A lone tryptophan is the only aromatic residue in this site on the SEC-C motif-containing protein from Desulfocapsaceae, a surface made of strands and loops.

The target sequence is: MTTHTGLCFCCSQMPFVECCEPILADHSRALTPLALMRSRYTAYVLGHETHLLATWADETRPERLNLEDSKTKWLELTIHSESVDPIDESKGNVDFSARFMEHDQVCELRENSIFMRQDGLWYYLGGAPKITRTKIGRNGPCPCGSGKKYKRCCLGSSE

The starting binder, a helical miniprotein of 72 residues, is: SRLKRRILKLIFEFPRAEGDDKEREKIEKELKKLAEKLGDEKGAKAVERFLEKAKEGDYDEELNEVVDIFLQ

Predicted complex (target, then binder):
């Protein structure tokens, strides 16, 4: 358990109000696939389903996300690479990892996300996520980074 | 086209159905059916290669190939 210090949830080390907040308020401020991807990660952290659906490419948009049923606690976003195709500038990629907790597991999702630009705006098209899951030991350190044992931190609050 | 849009949507629904074998099988069957309706031989073969790799669990390159063809 940690208190938020005003830094963006997307782990960019920028203040939220200078990083994802402007994009959540105005999709057109996402000038790169990476900027959009960071804002979508932040939207998952905040449960901002409207932003997620609005920034999803029409071709691949799900009907709903059911974020209210999620027990996911997002821990960390790591960007491995980002690119815009030098020949087709309407296509971009962001390769990232996201760590999260779900039930008694710490999970790492790795995805090379594909983005497309339509009418001057970037949209998330999709990807092929790969997830690895590791059980959290009750007496081990809590993955949230609090410094407490799991049983005394996130496990105690979810039981 | 509606056919290409439907294929593209299913291509990305497949990874999200990880752990749901019945849903994945349903997606694979529908993709095969749609690929047979494509007049575009290049696109149909790309979908077939994706379906082969989907059974192996390592389909990132084949997914990207379908995307590249269908976004042109």

Every structure and outcome here comes from computation, and none is measured in an assay. At the start, binder helix 1 lays R5, L8, F12 and P15 mostly against the target loops around T60 and G127, while helix 4 brings D60, V67, D68 and L71 to the strands. Each trial is made on, and compared with, the best design so far, called the baseline.

Trial 1 combines F12E and R16M in helix 1 with L63M in helix 4, and is predicted to be severely damaging. In the baseline, F12 rests against target T60, I114, L125, G126 and G127, whereas R16 and L63 only graze the target. The variant cannot be placed reliably. Putting a carboxylate on this uncharged patch is a plausible cause, although the three effects cannot be separated.

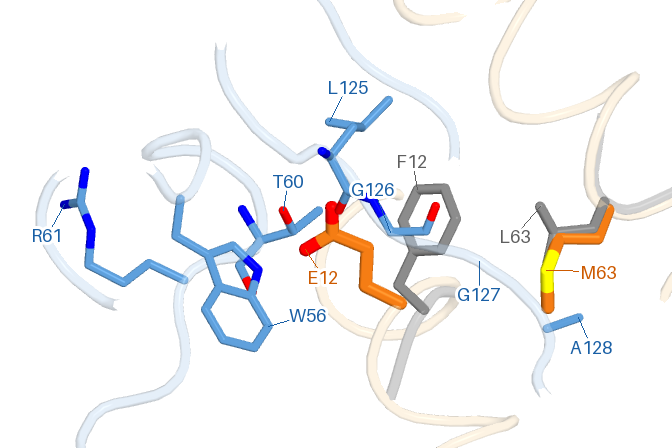
F12E and L63M overlaid on the baseline pose near target T60, L125 and G127, with old side chains gray, new ones orange and target residues blue. The close-ups each come from a single predicted structure, whose polar contacts are dashed; the text goes by what most predictions agree on, which may be fewer bonds.

Trial 2 makes L8D in helix 1 with V67A and D68N in helix 4, and predicted affinity decreases sharply. Beforehand, L8 lies against target E59, V67 meets target I114, and D68 forms a salt bridge with target K91. No dependable arrangement emerges afterwards. An acid beside E59, less hydrophobic bulk at I114 and the missing charge opposite K91 could each contribute.

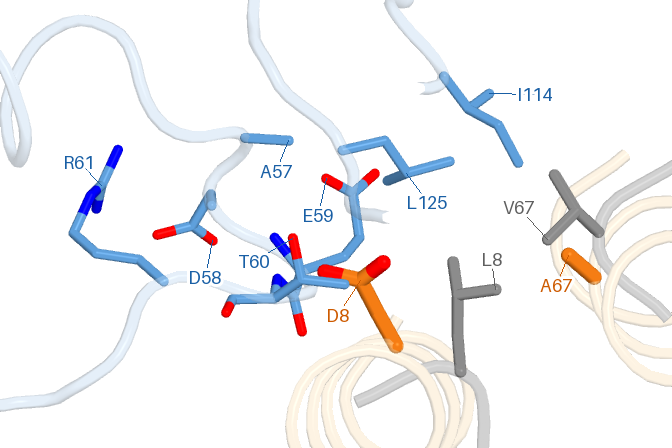
V67A and L8D overlaid on the baseline pose, with target D58, E59, I114 and L125.

In trial 3, P15N in helix 1 is expected to enhance affinity. Proline touches target A128 and P129, while asparagine lies against G127 and A128 and hydrogen bonds to the G127 backbone. Binder L63 also settles against target I114 and G127, as F12 and V67 leave I114. Proline constrains a helix, so the benefit may come from removing it more than from the new bond. P15N joins the baseline.

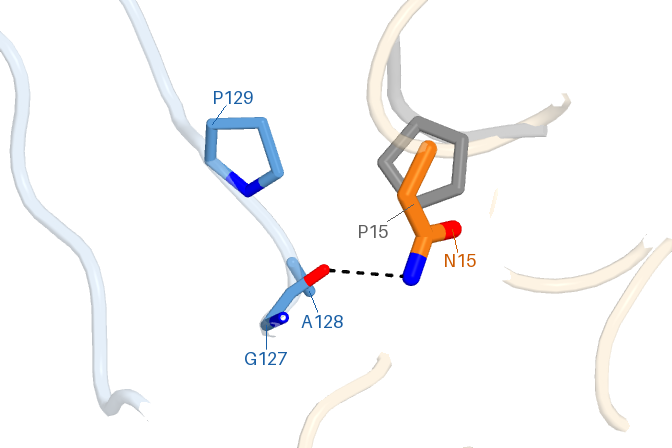
P15N beside target G127, A128 and P129.

Trial 4, N64Q in helix 4, is predicted to be strongly damaging. Asparagine only brushes target I114, and the longer glutamine reaches a hydrogen bond with target N93. Binder V67 regains I114, but R5 loses its salt bridge to target D58, and F12 and N15 lose their packing against target G127. In this background, the gains on helix 4 appear to come at the expense of helix 1.

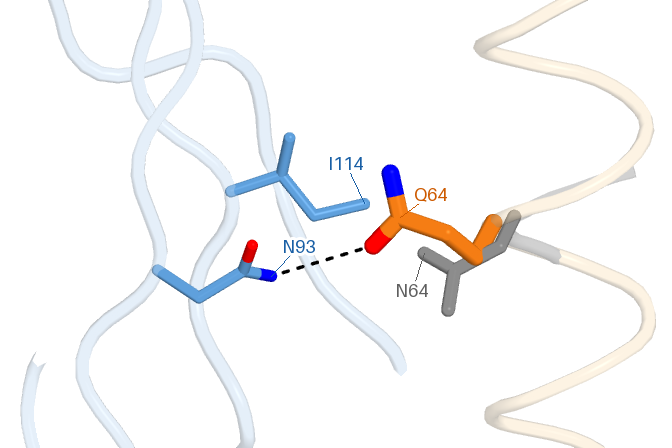
N64Q with target N93 and I114.

Trial 5 brings together R5K and F12T in helix 1 and L71F in helix 4, and predicted affinity decreases. K5 lacks the salt bridge to target D58, and T12 keeps target T60 but no longer covers L125, G126 or G127. F71 retains the leucine's contacts and adds target Q118, while binder G57 loses a backbone hydrogen bond to target K130. The losses probably outweigh the added contact.

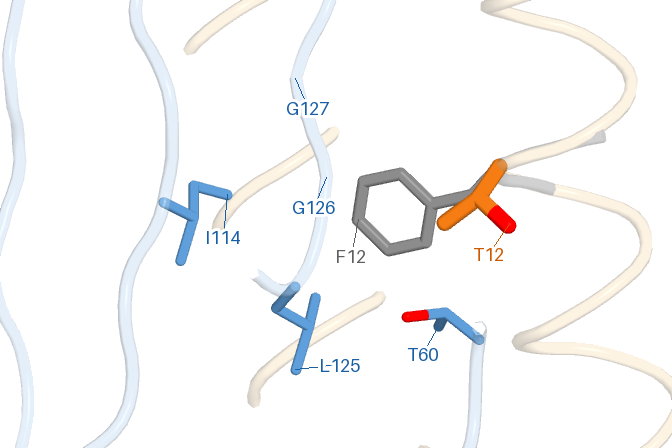
F12T with target T60, I114, L125, G126 and G127.

Trial 6 tests N64H in helix 4, which is expected to reduce affinity. Unlike the barely engaged asparagine, histidine hydrogen bonds to target N93 and the N112 backbone and leans on N112 and I114. However, the R5 salt bridge disappears, along with the F12 contact and N15 hydrogen bond to target G127. A well-connected side chain can apparently still unsettle the interface as a whole.

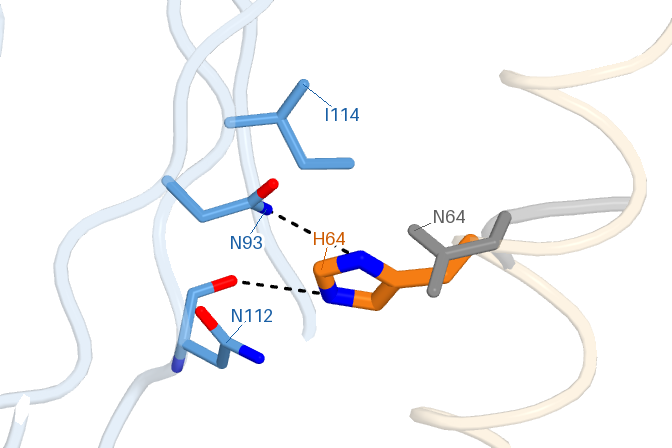
N64H beside target N93, N112 and I114.

With F12R in helix 1, trial 7 shows a steep decrease in predicted affinity. The phenylalanine ring covers target T60 and the stretch from L125 to G127, whereas the arginine variant has no reliable placement. Glycines leave their backbone open to a flat, nonpolar ring, and a flexible, charged side chain is probably a poor replacement. This single substitution shows that position 12 matters in itself.

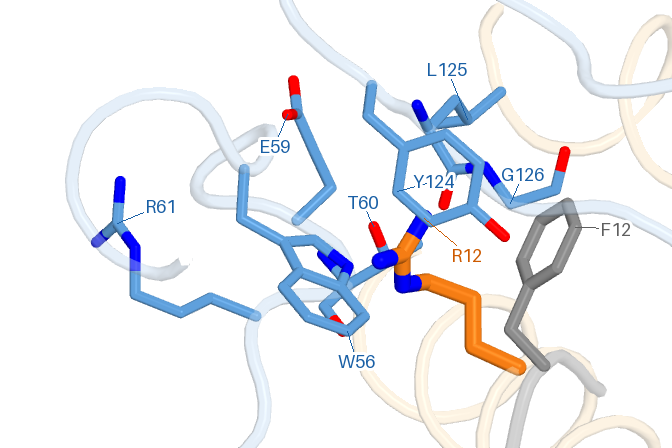
F12R overlaid on the baseline pose, with target W56, T60, R61, L125 and G126.

Trial 8, R5Q in helix 1, is predicted to be tolerated. Glutamine stays against target E59 but gives up the salt bridge to target D58, and binder L63 slips off target A128. That salt bridge therefore seems dispensable, and its loss alone is unlikely to explain the results at position 64. With nothing gained, the baseline keeps R5.

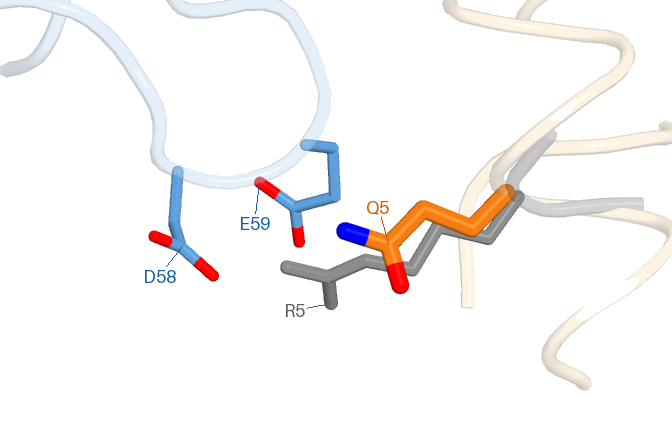
R5Q next to target D58 and E59.

Trial 9 places G57H in a binder loop and is expected to reduce affinity greatly. The glycine backbone hydrogen bonds to target K130, but histidine makes no lasting contact, and binder F12 loses target G127. Because glycine permits backbone shapes that other residues resist, the substitution may distort the loop.

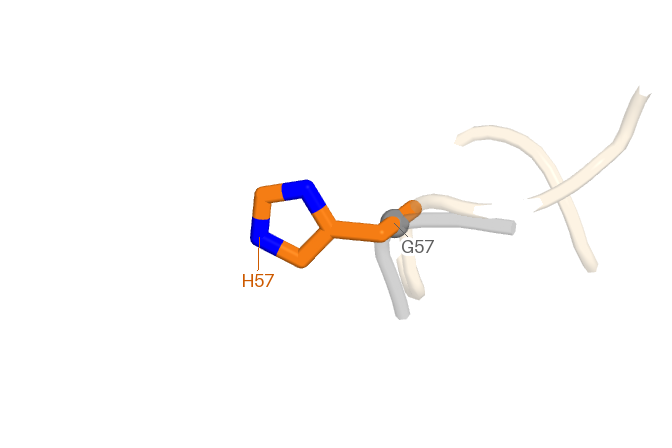
G57H, with no target residue near enough to be drawn.

In trial 10, the loop substitution E18Y is predicted to be advantageous. Glutamate hardly reaches target P129 and I131, whereas tyrosine lies along P129, K130 and I131 and hydrogen bonds to the I131 backbone. Elsewhere, binder L8 gains target E59 and F12 loses target G127. Proline and isoleucine offer a nonpolar surface, which probably suits a ring better than an acid. E18Y is carried forward.

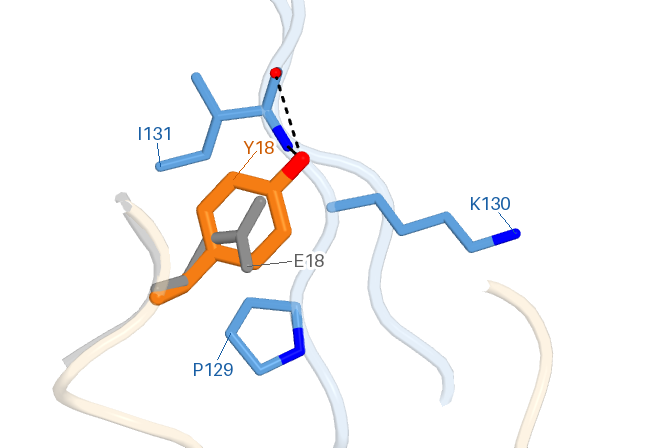
E18Y with target P129, K130 and I131.

Trial 11 makes L51F in helix 3, leaving predicted affinity essentially unchanged. Neither side chain has a persistent contact with the target. The binder seems to accommodate the larger ring without benefit to the interface, and L51 stays.

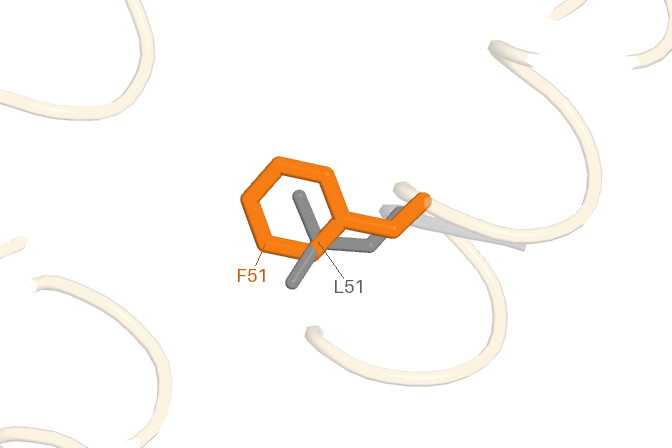
L51F, with no target residue within drawing range.

A44S, also in helix 3, is predicted to be tolerated in trial 12. Both alanine and serine stay clear of the target, so the added hydroxyl has no partner there. The baseline remains as it is.

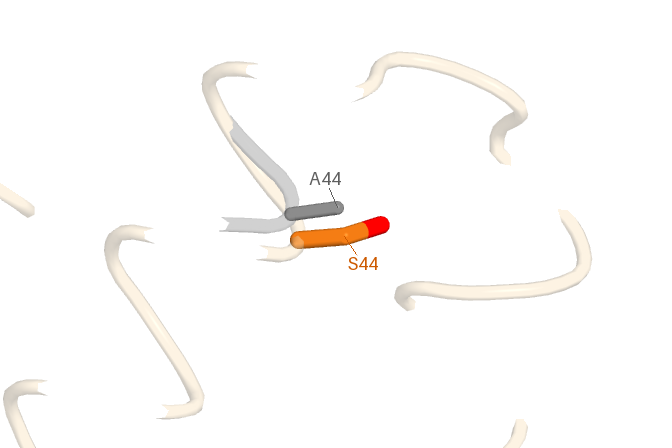
A44S, with no target residue close enough to appear.

Trial 13 combines L31I in helix 2, F50M in helix 3 and N64Q in helix 4, and predicted affinity increases. Positions 31 and 50 make no sustained target contact before or after. Q64 hydrogen bonds to target N93 and rests on I114, which asparagine only skims, while binder F12 regains target G127 and L8 leaves target E59.

The contrast with trial 4 shows how much context matters. The changes at 31 and 50 may adjust the binder's internal packing, or Y18 may now steady helix 1, but no variant separates these possibilities. All three substitutions enter the baseline.

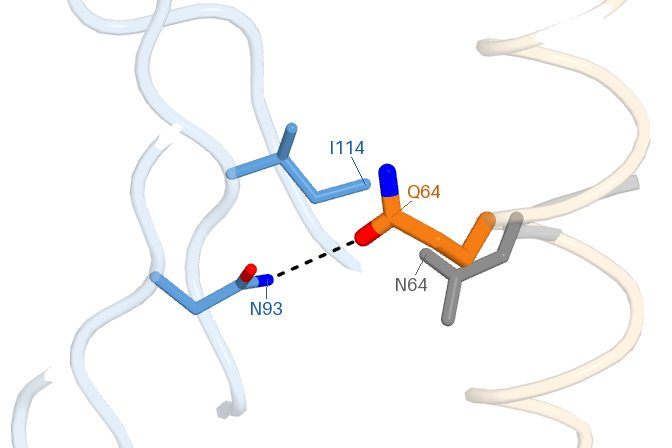
N64Q alongside target N93 and I114.

Trial 14 tries Y18I in the loop, with little change in predicted affinity. Isoleucine keeps the tyrosine's contacts with target P129 and I131 and drops K130. Nonpolar contact therefore seems to be what counts here, with or without an aromatic ring. Y18 is retained.

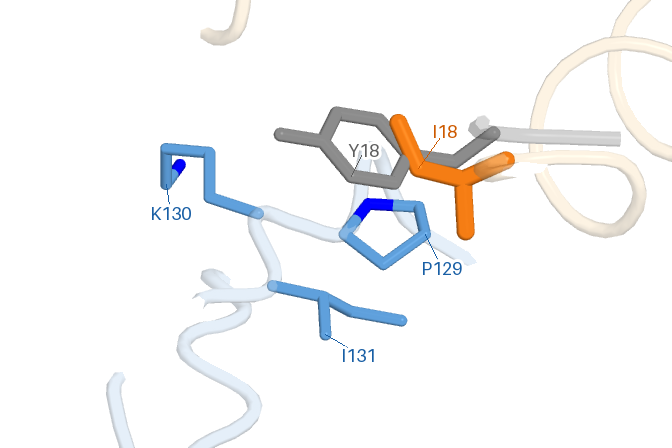
Y18I beside target P129, K130 and I131.

In trial 15, K9F and R16K in helix 1 and Y18F in the loop are together predicted to be tolerated. F9 meets target T60, where lysine only skirts E59 and R61. Position 16 stays marginal, and binder L63 loses target A128. F18 covers the same target residues as tyrosine, suggesting that the hydroxyl is unnecessary. None of these substitutions is kept.

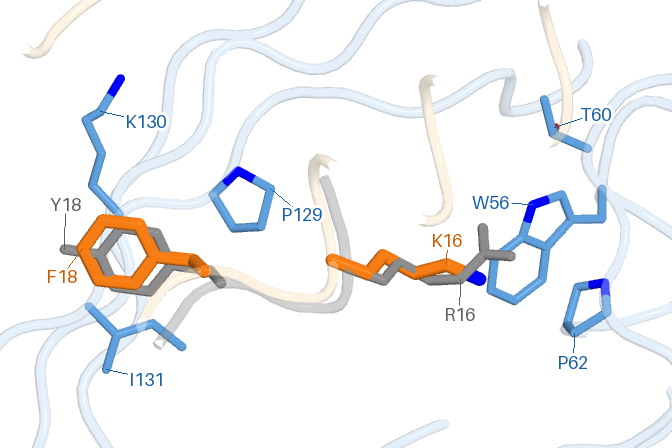
Y18F and R16K with target W56, T60, P62, P129, K130 and I131.

Trial 16 makes F12Q in helix 1, G57Q in a loop and Q64L in helix 4, a set expected to reduce affinity drastically. It removes the ring over target L125 to G127, the hydrogen bond to target N93, and a glycine that by now only brushes target K130. The variant yields no trustworthy complex. Earlier single substitutions cast suspicion on both 12 and 57, but the blame cannot be divided.

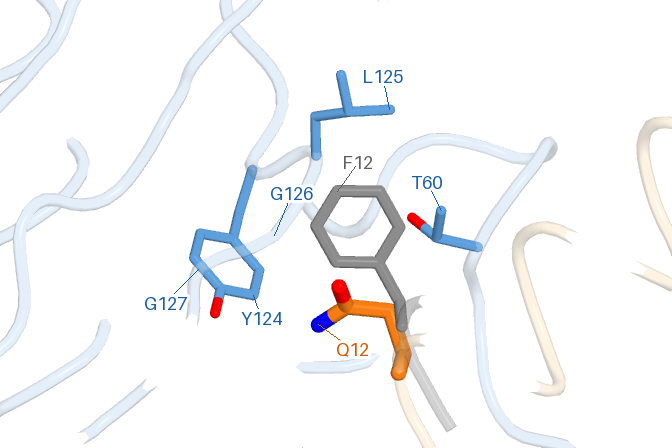
F12Q overlaid on the baseline pose, with target T60, Y124, L125, G126 and G127.

Trial 17, N15A in helix 1, leaves predicted affinity about level. Alanine still touches target A128 but loses both the packing and the hydrogen bond at G127. This supports the inference that P15N helps mainly by removing proline. The baseline keeps N15.

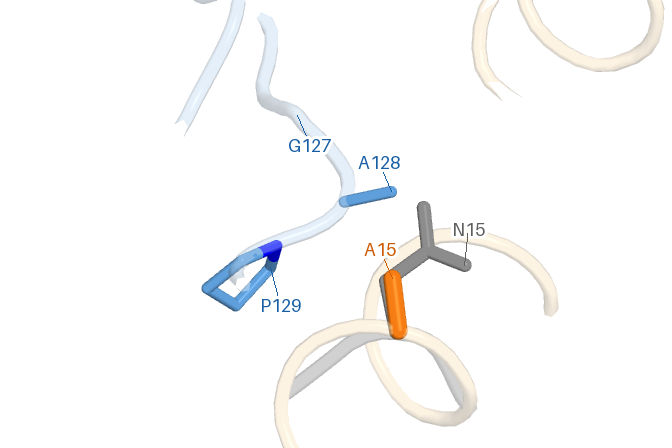
N15A near target G127, A128 and P129.

Trial 18 joins F12N and R16K in helix 1 with D58M in a binder loop, and is predicted to be highly damaging. In the baseline, F12 covers the target's glycine stretch, R16 is peripheral, and binder D58 forms a salt bridge with target K130. The variant's position is too uncertain for its contacts to be read. Loss of the ring fits the earlier pattern, though the lost charge may also matter.

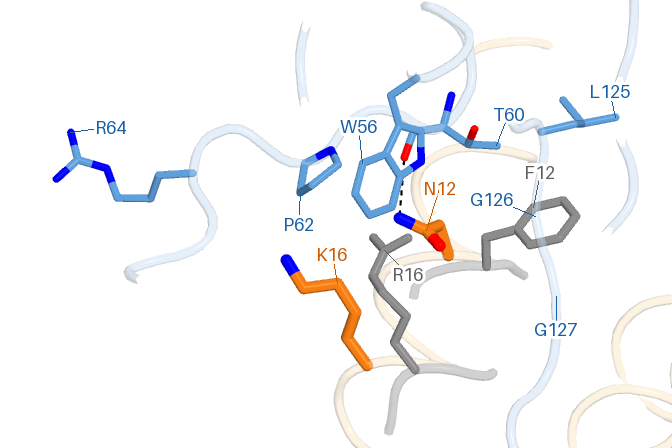
F12N and R16K overlaid on the baseline pose, with target W56, T60, L125, G126 and G127.

The best design overall is the one from trial 13, carrying P15N, E18Y, L31I, F50M and N64Q. Its predicted affinity is far above that of the start, and its interface is modelled with confidence.

Its sequence is: SRLKRRILKLIFEFNRAYGDDKEREKIEKEIKKLAEKLGDEKGAKAVERMLEKAKEGDYDEELQEVVDIFLQ

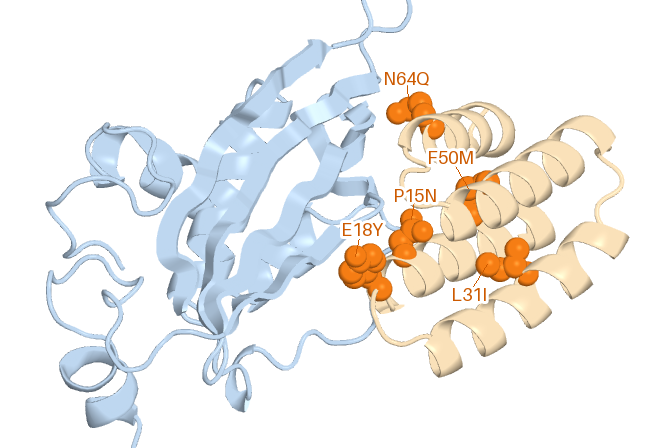
The whole final complex, with the target pale blue, the binder pale orange and the side chains that differ from the start as orange spheres.

Against this target, the predictions favor phenylalanine at binder position 12, spread over target T60 and L125 to G127. At 15 they favor a small residue such as asparagine or alanine over proline. At 18, tyrosine, phenylalanine or isoleucine supplies a nonpolar surface for target P129 and I131.

On helix 4, the best model sets hydrophobic L63, V67 and L71 against the target patch of I114, M116 and L125. Binder D68 and the loop residue D58 pair with target K91 and K130, respectively, although none of these positions is tested alone. The salt bridge from binder R5 appears optional.

The predictions disfavor polar or charged replacements for binder F12 and the loss of glycine at 57. Glutamine at 64 is favored only in company with other changes, so a new hydrogen bond to target N93 is best avoided if it pulls helix 1 away from target G127.